Client: My target is a helix-turn-helix transcriptional regulator from Apilactobacillus: MTILKILFTLQAARINLGYTQKDVSRLLNVNVNTIVNWEKDSSNLTFKRIKQFSSIYHIPKDMIFFGNKNEFIRNYRKNENKLIKT

The starting design is an antibody Fv: VH: QVQLQQSGPRLVRPSQTLSLTCAISGDSVSNGNNFWSWIRQSPSRGLEWLGRTQIGSSPYNDYAVSVKSRITVNPDTSRNQFTLQLNSVTPEDTALYYCARTYQDDDDDPGYYFDYWGQGTLVTVSS VL: QSALTQPASVSGSPGQSITISCTGTSSYIGVYDYVNWYQQHPDKAPKVLLYEANKPASGVSSRFSGSKSGNTASLTISGLQAEDQADYHCSSVDPKEGNVFGGGTKLTVL

In silico complex, binder last:
């Protein structure tokens, strides 16, 4: 049986836990504007930051989308893009 | 060597504003890698974080819920210092006040600890 | 009420080892693996000993070590010395509260 996996954007993962961007800025010891910018485009996150987001959001890193959020949403709406293979 | 030197009055009357200054040497208040915090200590509450500031590319403040309606933390780049203003004080604000630095490593290490502290200022709030 | 619970006091003899616990909810310690330990001598500011549960700050003796299991972090001081007599504070980060501290532990060296 094949199970489709859905990727979470950083914003979706944060909101699912009821965190504000300020809450996450405290957890990661960064300015809140840094969280705002990473949620817009996370393509240049370091491996350490990727692991931190996976840890604080309780989501395996391969289930989180890291990249440009608007591009992800556009592709999802147009093609029902399923980026996950099981 | 980074050093934080505190100054300000030690007695404040209820309903007045508590104001403290933390002067920085060996670092810049505008260093975008650092947060600058105020922390207080009392026998009944222990250590209590109050708030922090960072200048960075744009000013940023973050305040503890317990005091956010009364607190302002202001950096001053021209004097290389930052200040605490706590409005409408009561005797429950009597405490030993510290300023402190939080260092963020350039390699994205989330070392969220206070590596340098001021000497402390005991502030008494009473009539 | 501190969100982090420490014993009020511990004691030990010179040369022995002692352990100070810091227990919080799983959202503070268990989720983030970040607990810091500070030493505070009388009339002095706190000084960081350990960060990220077990990493020594610069210049801190290897006699200070840390561990974490579940929602409890532990500071262990080996080869206890008279100058270790001080207050010890744990701290962590809560997304809703910001920095949080334990109530502190007074270490007496007998």
């Amino acid at each position: 049986m094949t199970i489709l996996k859905i990727l979470f954007t950083l914003q979706a993962a944060r909101i699912n836990l009821g965190y504000t961007q300020k809450d996450v800025s405290r957890l990661l010891n960064v300015n809140v504007n840094t969280i705002v910018n990473w949620e817009k485009d996370s393509s240049n996150l370091t491996f350490k930051r990727i692991k931190q987001f996976s840890s604080i959001y309780h989501i395996p890193k391969d289930m989180i989308f890291f990249g440009n959020k608007n591009e992800f949403i556009r592709n999802y709406r147009k093609n029902e893009n399923k980026l996950i293979k099981t | 060597q980074v050093q934080l030197q505190q100054s300000g009055p030690r007695l404040v009357r209820p309903s007045q504003t508590l104001s403290l200054t933390c002067a920085i040497s060996g670092d810049s208040v505008s260093n975008g890698n650092n947060f600058w915090s105020w922390i207080r200590q009392s026998p009944s509450r222990g250590l209590e974080w109050l708030g922090r500031t960072q200048i960075g590319s744009s000013p940023y403040n973050d305040y503890a819920v317990s005091v956010k309606s009364r607190i302002t933390v202001n950096p001053d780049t021209s004097r290389n210092q930052f200040t605490l203003q706590l409005n409408s004080v009561t005797p429950e604000d009597t405490a030993l006040y510290y300023c402190a630095r939080t260092y963020q490593d350039d390699d994205d290490d989330p070392g969220y600890y206070f590596d340098y502290w001021g000497q402390g200022t005991l502030v008494t709030v009473s009539s | 009420q501190s969100a982090l619970t420490q014993p009020a006091s511990v004691s030990g003899s010179p040369g022995q080892s002692i352990t100070i616990s810091c227990t919080g909810t799983s959202s503070y310690i268990g989720v983030y693996d970040y607990v810091n330990w500070y030493q505070q001598h009388p009339d002095k500011a706190p000084k960081v000993l350990l960060y990220e549960a077990n990493k020594p700050a610069s210049g801190v003796s290897s006699r200070f070590s840390g561990s974490k299991s579940g929602n409890t972090a532990s500071l262990t001081i080996s080869g206890l010395q008279a100058e270790d007599q001080a207050d010890y504070h744990c701290s962590s980060v809560d997304p809703k509260e910001g920095n949080v501290f334990g109530g502190g532990t007074k270490l007496t060296v007998l």

How does it sit?

Consultant: All structures and binding effects here are computed predictions, not laboratory measurements. H: and L: mark the heavy and light chains, each numbered sequentially; target residues have no prefix.

In CDR-L3, L:P95 rests against Y19, D23 and L27, while L:K96 forms a salt bridge with D23. Framework residue H:D62 pairs with R26. H:F35, H:R52 and H:Y112 surround N29 in a target loop, H:Y60 lies against N31 and V32, and H:D109 in CDR-H3 pairs with K48.

Client: I'm worried H:F35Q/H:R52V/H:P110L/L:K96S might wreck binding. Should I be?

Consultant: Yes, binding is predicted to worsen. H:L110 settles against K48, K51 and Q52, where proline made little contact. But H:Q35 trades aromatic packing for a hydrogen bond to N29, H:V52 loses arginine's bond to N29, and L:S96 gives up the D23 salt bridge. Those losses probably outweigh the gain.

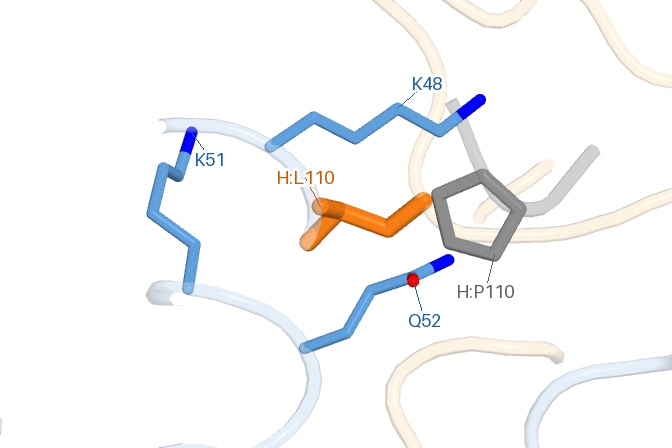
H:P110L beside K48, K51 and Q52, with the old side chain gray, the new one orange and target residues blue. Throughout, dashed lines are the polar contacts of just the one model drawn; a bond that most other predictions lack is treated as absent in the text.

Client: If H:Q104D/H:Y112L/L:P56R/L:K96R were made, would binding suffer?

Consultant: No, it is predicted to hold steady, so the start remains the current lead. H:D104 turns a glancing contact with R49 into a salt bridge, and H:L112 keeps the packing on N29. L:R96 loses the D23 pairing despite retaining the charge, and position L:56 stays off the target. Gains and losses may cancel.

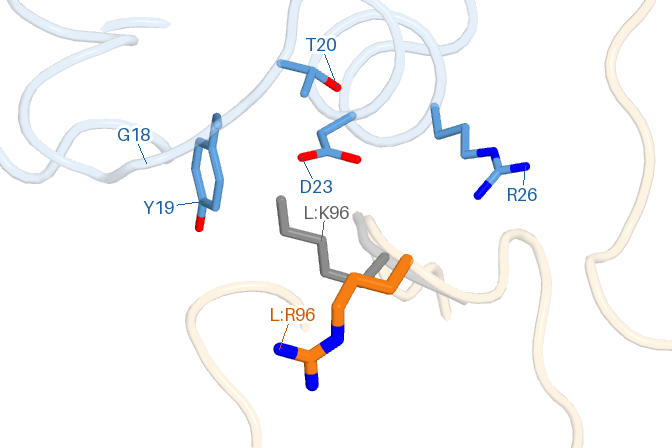
L:K96R with G18, Y19, T20, D23 and R26.

Client: Does H:T102Y/L:V31S/L:P95S/L:K96W impair binding?

Consultant: Yes, predicted binding is severely impaired. No reliable pose emerges, so there are no new contacts to interpret. Replacing both L:P95 and L:K96 plausibly undoes the hold around D23, though no single edit can be blamed.

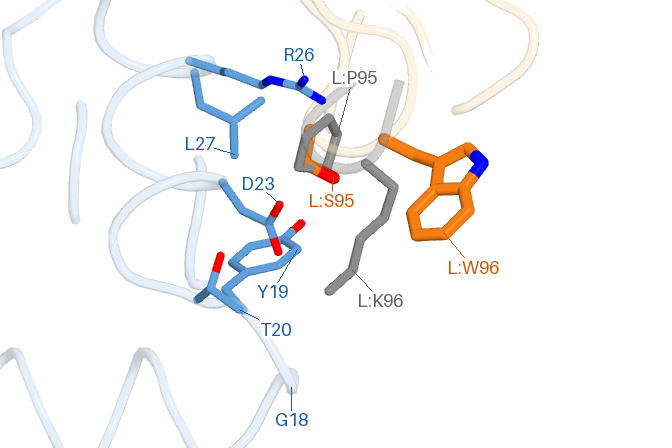
L:P95S/L:K96W with G18, Y19, D23, R26 and L27.

Client: I'd welcome your opinion on whether H:Y60F/H:Y103S pushes affinity up or down.

Consultant: Up, in the prediction, making this the current lead. Without its hydroxyl, H:F60 drops the hydrogen bond to S25 but still lies against N31 and V32. H:S103 makes a backbone hydrogen bond to N29, which tyrosine only grazed, and H:D105 gains salt bridges with K48 and R49. The smaller residue may let CDR-H3 settle differently, but the edits aren't separated.

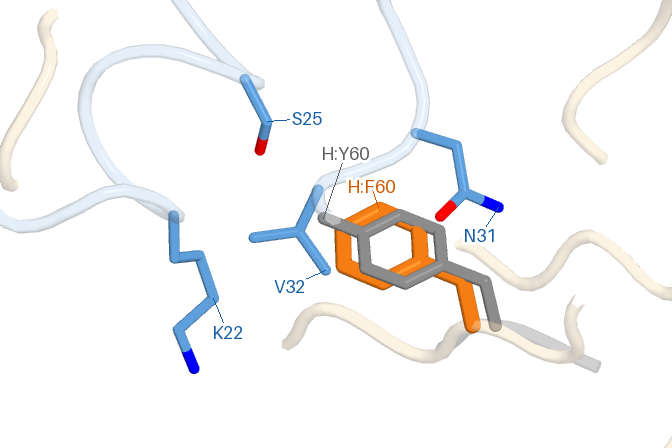
H:Y60F with K22, S25, N31 and V32.

Client: Should I worry that adding H:D106Y/L:K96F might wreck binding?

Consultant: Yes, binding is predicted to worsen. H:Y106 loses aspartate's backbone hydrogen bond to K48. L:F96 leans on Y19 and D23, but a ring cannot replace lysine's salt bridge with D23 or its bond to the G18 backbone. The pairing of H:D105 with R49 also goes.

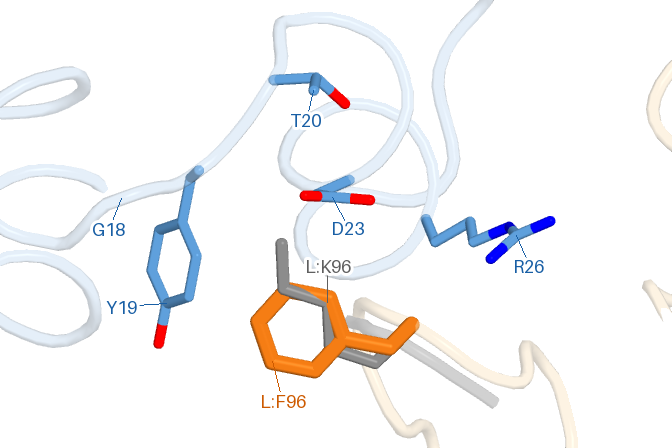
L:K96F with G18, Y19, T20, D23 and R26.

Client: If H:Y112H/L:P95E were made instead, would binding suffer?

Consultant: Yes, it is expected to suffer. H:H112 bonds to the L27 backbone, giving up tyrosine's bonds to the L28 backbone and Q52. L:E95 keeps proline's contacts but puts a negative charge near D23, which may be unfavorable, and neighboring L:K96 lets go of G18.

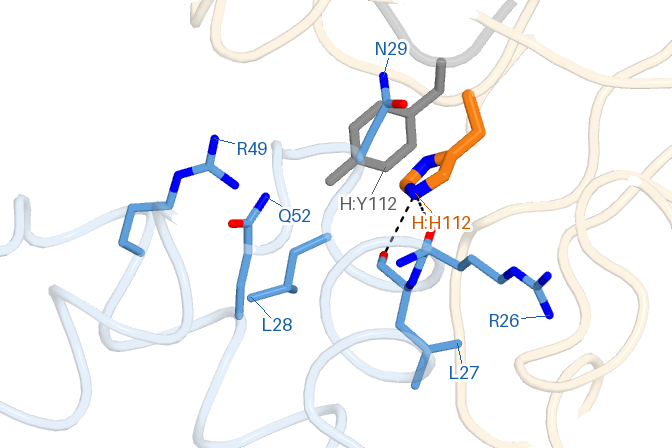
H:Y112H with L27, L28, N29 and Q52.

Client: Does H:Q54N/L:V31R impair binding?

Consultant: No, it improves predicted binding and becomes the current lead. The shorter H:N54 keeps the hydrogen bond to N31. L:R31 only brushes S55 and I56, whereas valine had a backbone bond to S55 and touched H58. Elsewhere, H:R52 gains packing against R26, and H:F60 against K22 and S25, while H:S103 and H:D105 lose contacts. A closer CDR-H2 fit could explain the gain.

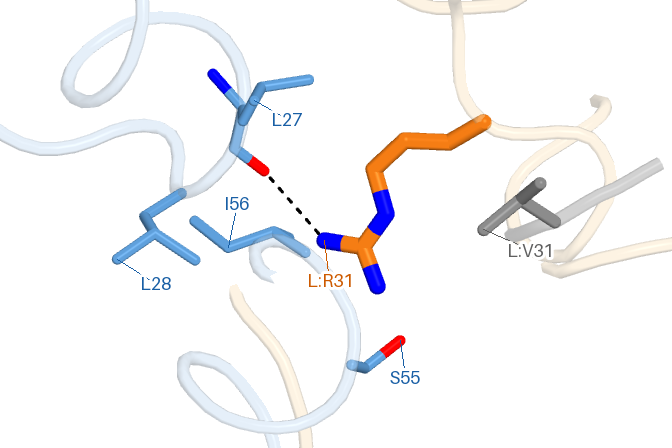
L:V31R with L27, L28, S55 and I56.

Client: Would H:P110H/L:V93W push affinity up or down from there?

Consultant: Down, and sharply, by prediction. H:H110 loses proline's contact with Q52. L:W93 reaches R26 and N29, where valine sat against R26 and L27. The pose shifts, taking H:F35 off N29 and H:R52 off S25 and R26. Tryptophan may be too bulky here, though losing the proline could also matter.

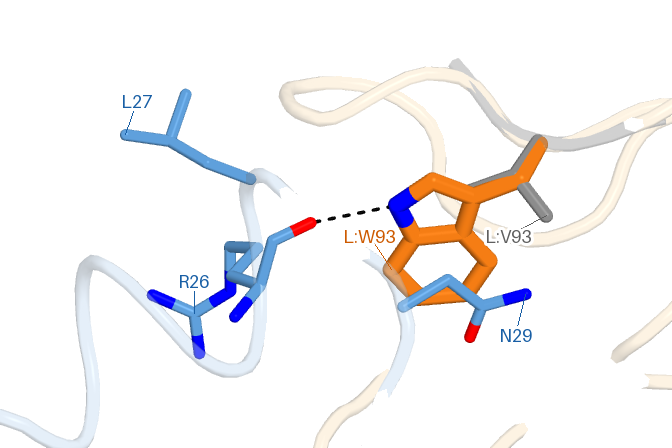
L:V93W with R26, L27 and N29.

Client: I'm worried about H:D108W/L:P95Y. Should I be?

Consultant: Yes, binding is predicted to worsen greatly. Position H:108 hardly meets the target with either residue. L:Y95 retains proline's contacts, but L:K96 loses its bond to G18 and its packing against D23, and H:R52 its bond to S25. Proline's rigidity may help position the neighboring lysine.

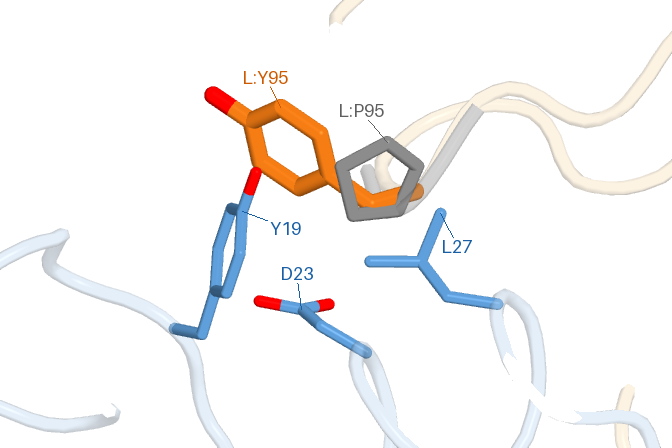
L:P95Y with Y19, D23 and L27.

Client: If H:D107S/L:P95F were made, would binding suffer?

Consultant: Yes, modelled binding suffers. H:S107 gains a backbone hydrogen bond to K48, which aspartate only skimmed, and L:F95 touches the same residues as proline. However, H:R52 loses S25 and R26, and H:F60 loses S25. The larger ring may disturb the heavy chain's fit against that helix.

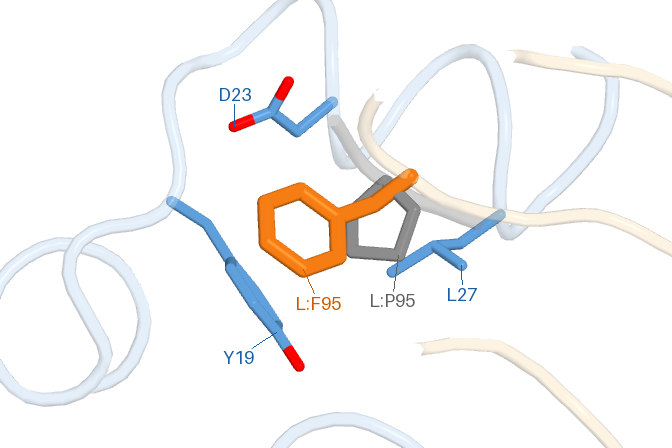
L:P95F with Y19, D23 and L27.

Client: Does H:D108E/L:R31T impair binding?

Consultant: No, predicted binding is about the same, and the current lead stays. H:E108 remains marginal near K48. L:T31 recovers the S55 backbone bond and H58 contact that arginine lacks, and H:Y112 bonds to Q52. These contacts apparently add little.

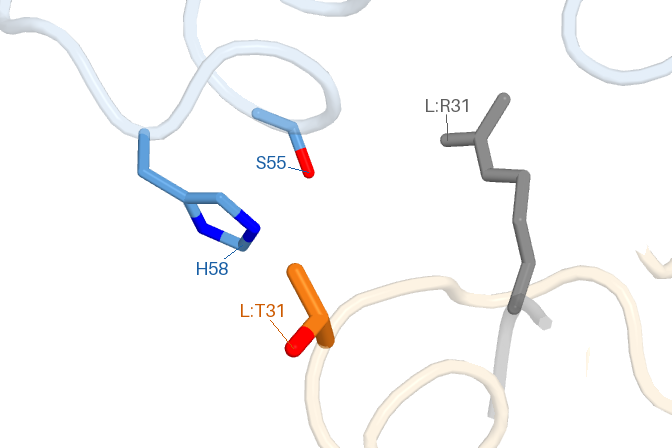
L:R31T with S55 and H58.

Client: Which way does H:S58Y/H:F60Y/L:R31I/L:K96F move affinity?

Consultant: Far down, in the prediction. H:Y58 adds packing against N33, while H:Y60 regains the S25 hydrogen bond but loses packing against K22 and S25. L:I31 loses even arginine's light touch. L:F96 again sacrifices the D23 salt bridge and G18 bond, a likely contributor.

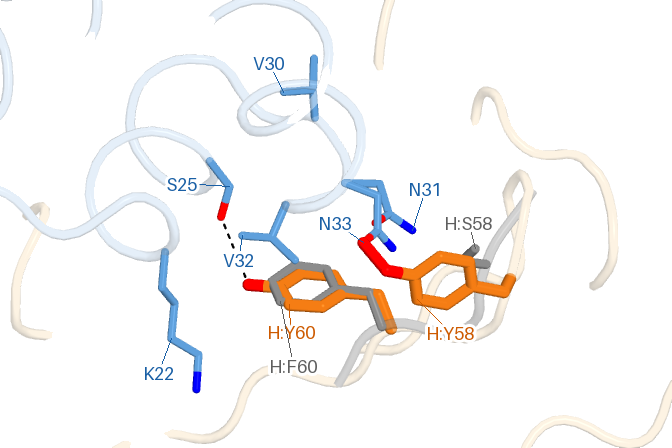
H:S58Y/H:F60Y with K22, S25, N31, V32 and N33.

Client: Should I fear that H:S58D/H:Q104D/H:D109S/H:Y112L might wreck binding?

Consultant: No, it is predicted to enhance it, and this becomes the current lead. H:D104 leaves N29 for salt bridges with K48 and R49, a good charge match. H:D58 keeps serine's backbone bond to N31 and adds one to N33. H:S109 exchanges a faint Q52 contact for a backbone bond to K48. H:L112 gives up L27 and L28 but stays against N29, which H:T102 now bonds to. H:Q104D/H:Y112L also appears in an earlier, neutral design, so any benefit seems to depend on the surrounding residues.

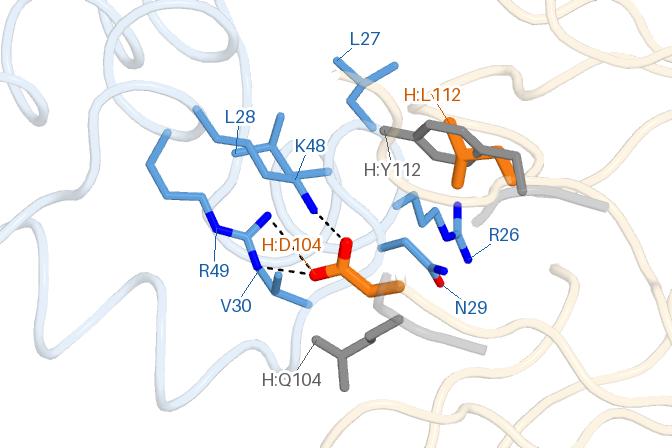
H:Q104D/H:Y112L with L27, L28, N29, K48 and R49.

Client: If H:S103K/H:L112I were added, would binding suffer?

Consultant: Yes, it is expected to. Position H:103 still only grazes N29, and H:I112 packs there as leucine does, so their own contacts don't explain it. Nearby, H:T102 loses N29, H:D104 loses K48 and H:P110 loses L28. The added positive charge or altered branching may unsettle CDR-H3.

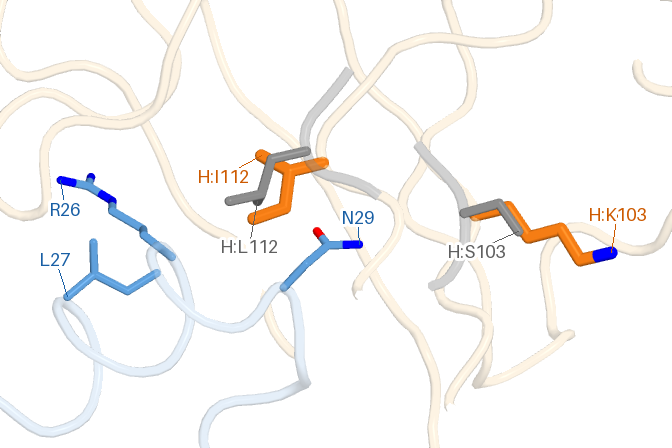
H:S103K/H:L112I with R26, L27 and N29.

Client: Does H:G56S/L:P95R impair binding?

Consultant: Yes, severely, according to the prediction. Position H:56 stays at the fringe of N31. L:R95 keeps proline's contacts and adds a salt bridge with D23, yet backbone bonds from H:D58 to N33, H:D106 to K48 and H:P110 to N29 disappear. Replacing glycine or proline may alter loop shape at a cost that the new pairing cannot repay.

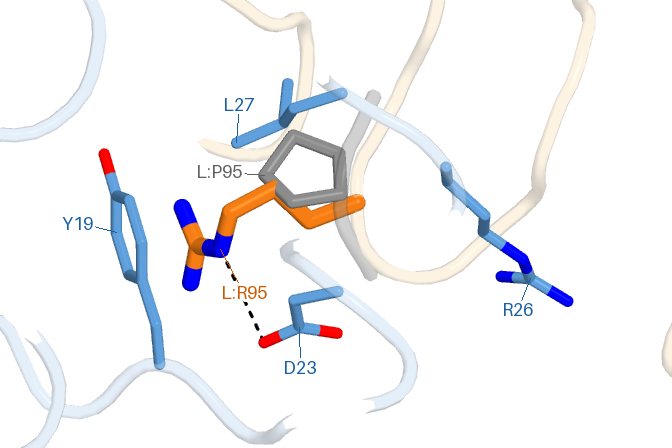
L:P95R with Y19, D23, R26 and L27.

Client: Which design is best overall?

Consultant: The one carrying H:Q54N/H:S58D/H:Y60F/H:Y103S/H:Q104D/H:D109S/H:Y112L/L:V31R. It is predicted to bind far better than the start, with a confidently modelled interface.

Its sequence is: VH: QVQLQQSGPRLVRPSQTLSLTCAISGDSVSNGNNFWSWIRQSPSRGLEWLGRTNIGSDPFNDYAVSVKSRITVNPDTSRNQFTLQLNSVTPEDTALYYCARTSDDDDDSPGLYFDYWGQGTLVTVSS VL: QSALTQPASVSGSPGQSITISCTGTSSYIGRYDYVNWYQQHPDKAPKVLLYEANKPASGVSSRFSGSKSGNTASLTISGLQAEDQADYHCSSVDPKEGNVFGGGTKLTVL

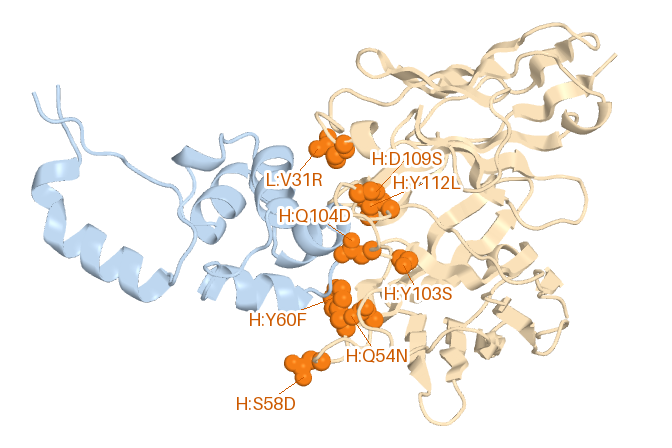
The whole final complex, with the target pale blue, the binder pale orange and side chains that differ from the start as orange spheres.

Client: What does this target want from a binder?

Consultant: The predictions favor proline at L:95 against Y19, D23 and L27, and lysine at L:96 to reach D23 and G18. Around R26, they favor keeping compact L:V93, H:R52 and acidic H:D62. The stretch from N29 to N33 suits packing from H:F35, H:F60 and H:L112, with hydrogen bonds from H:N54, H:T102 and backbone groups. Small H:S103 and acidic H:D104 suit the loop facing K48 and R49.

Because the edits come in groups, individual preferences remain inferences. Still, every design replacing L:P95 fares worse, and none replacing L:K96 improves. The predictions also argue against bulk at L:93, and against gaining a local contact at the expense of the fit along S25, R26 and N29.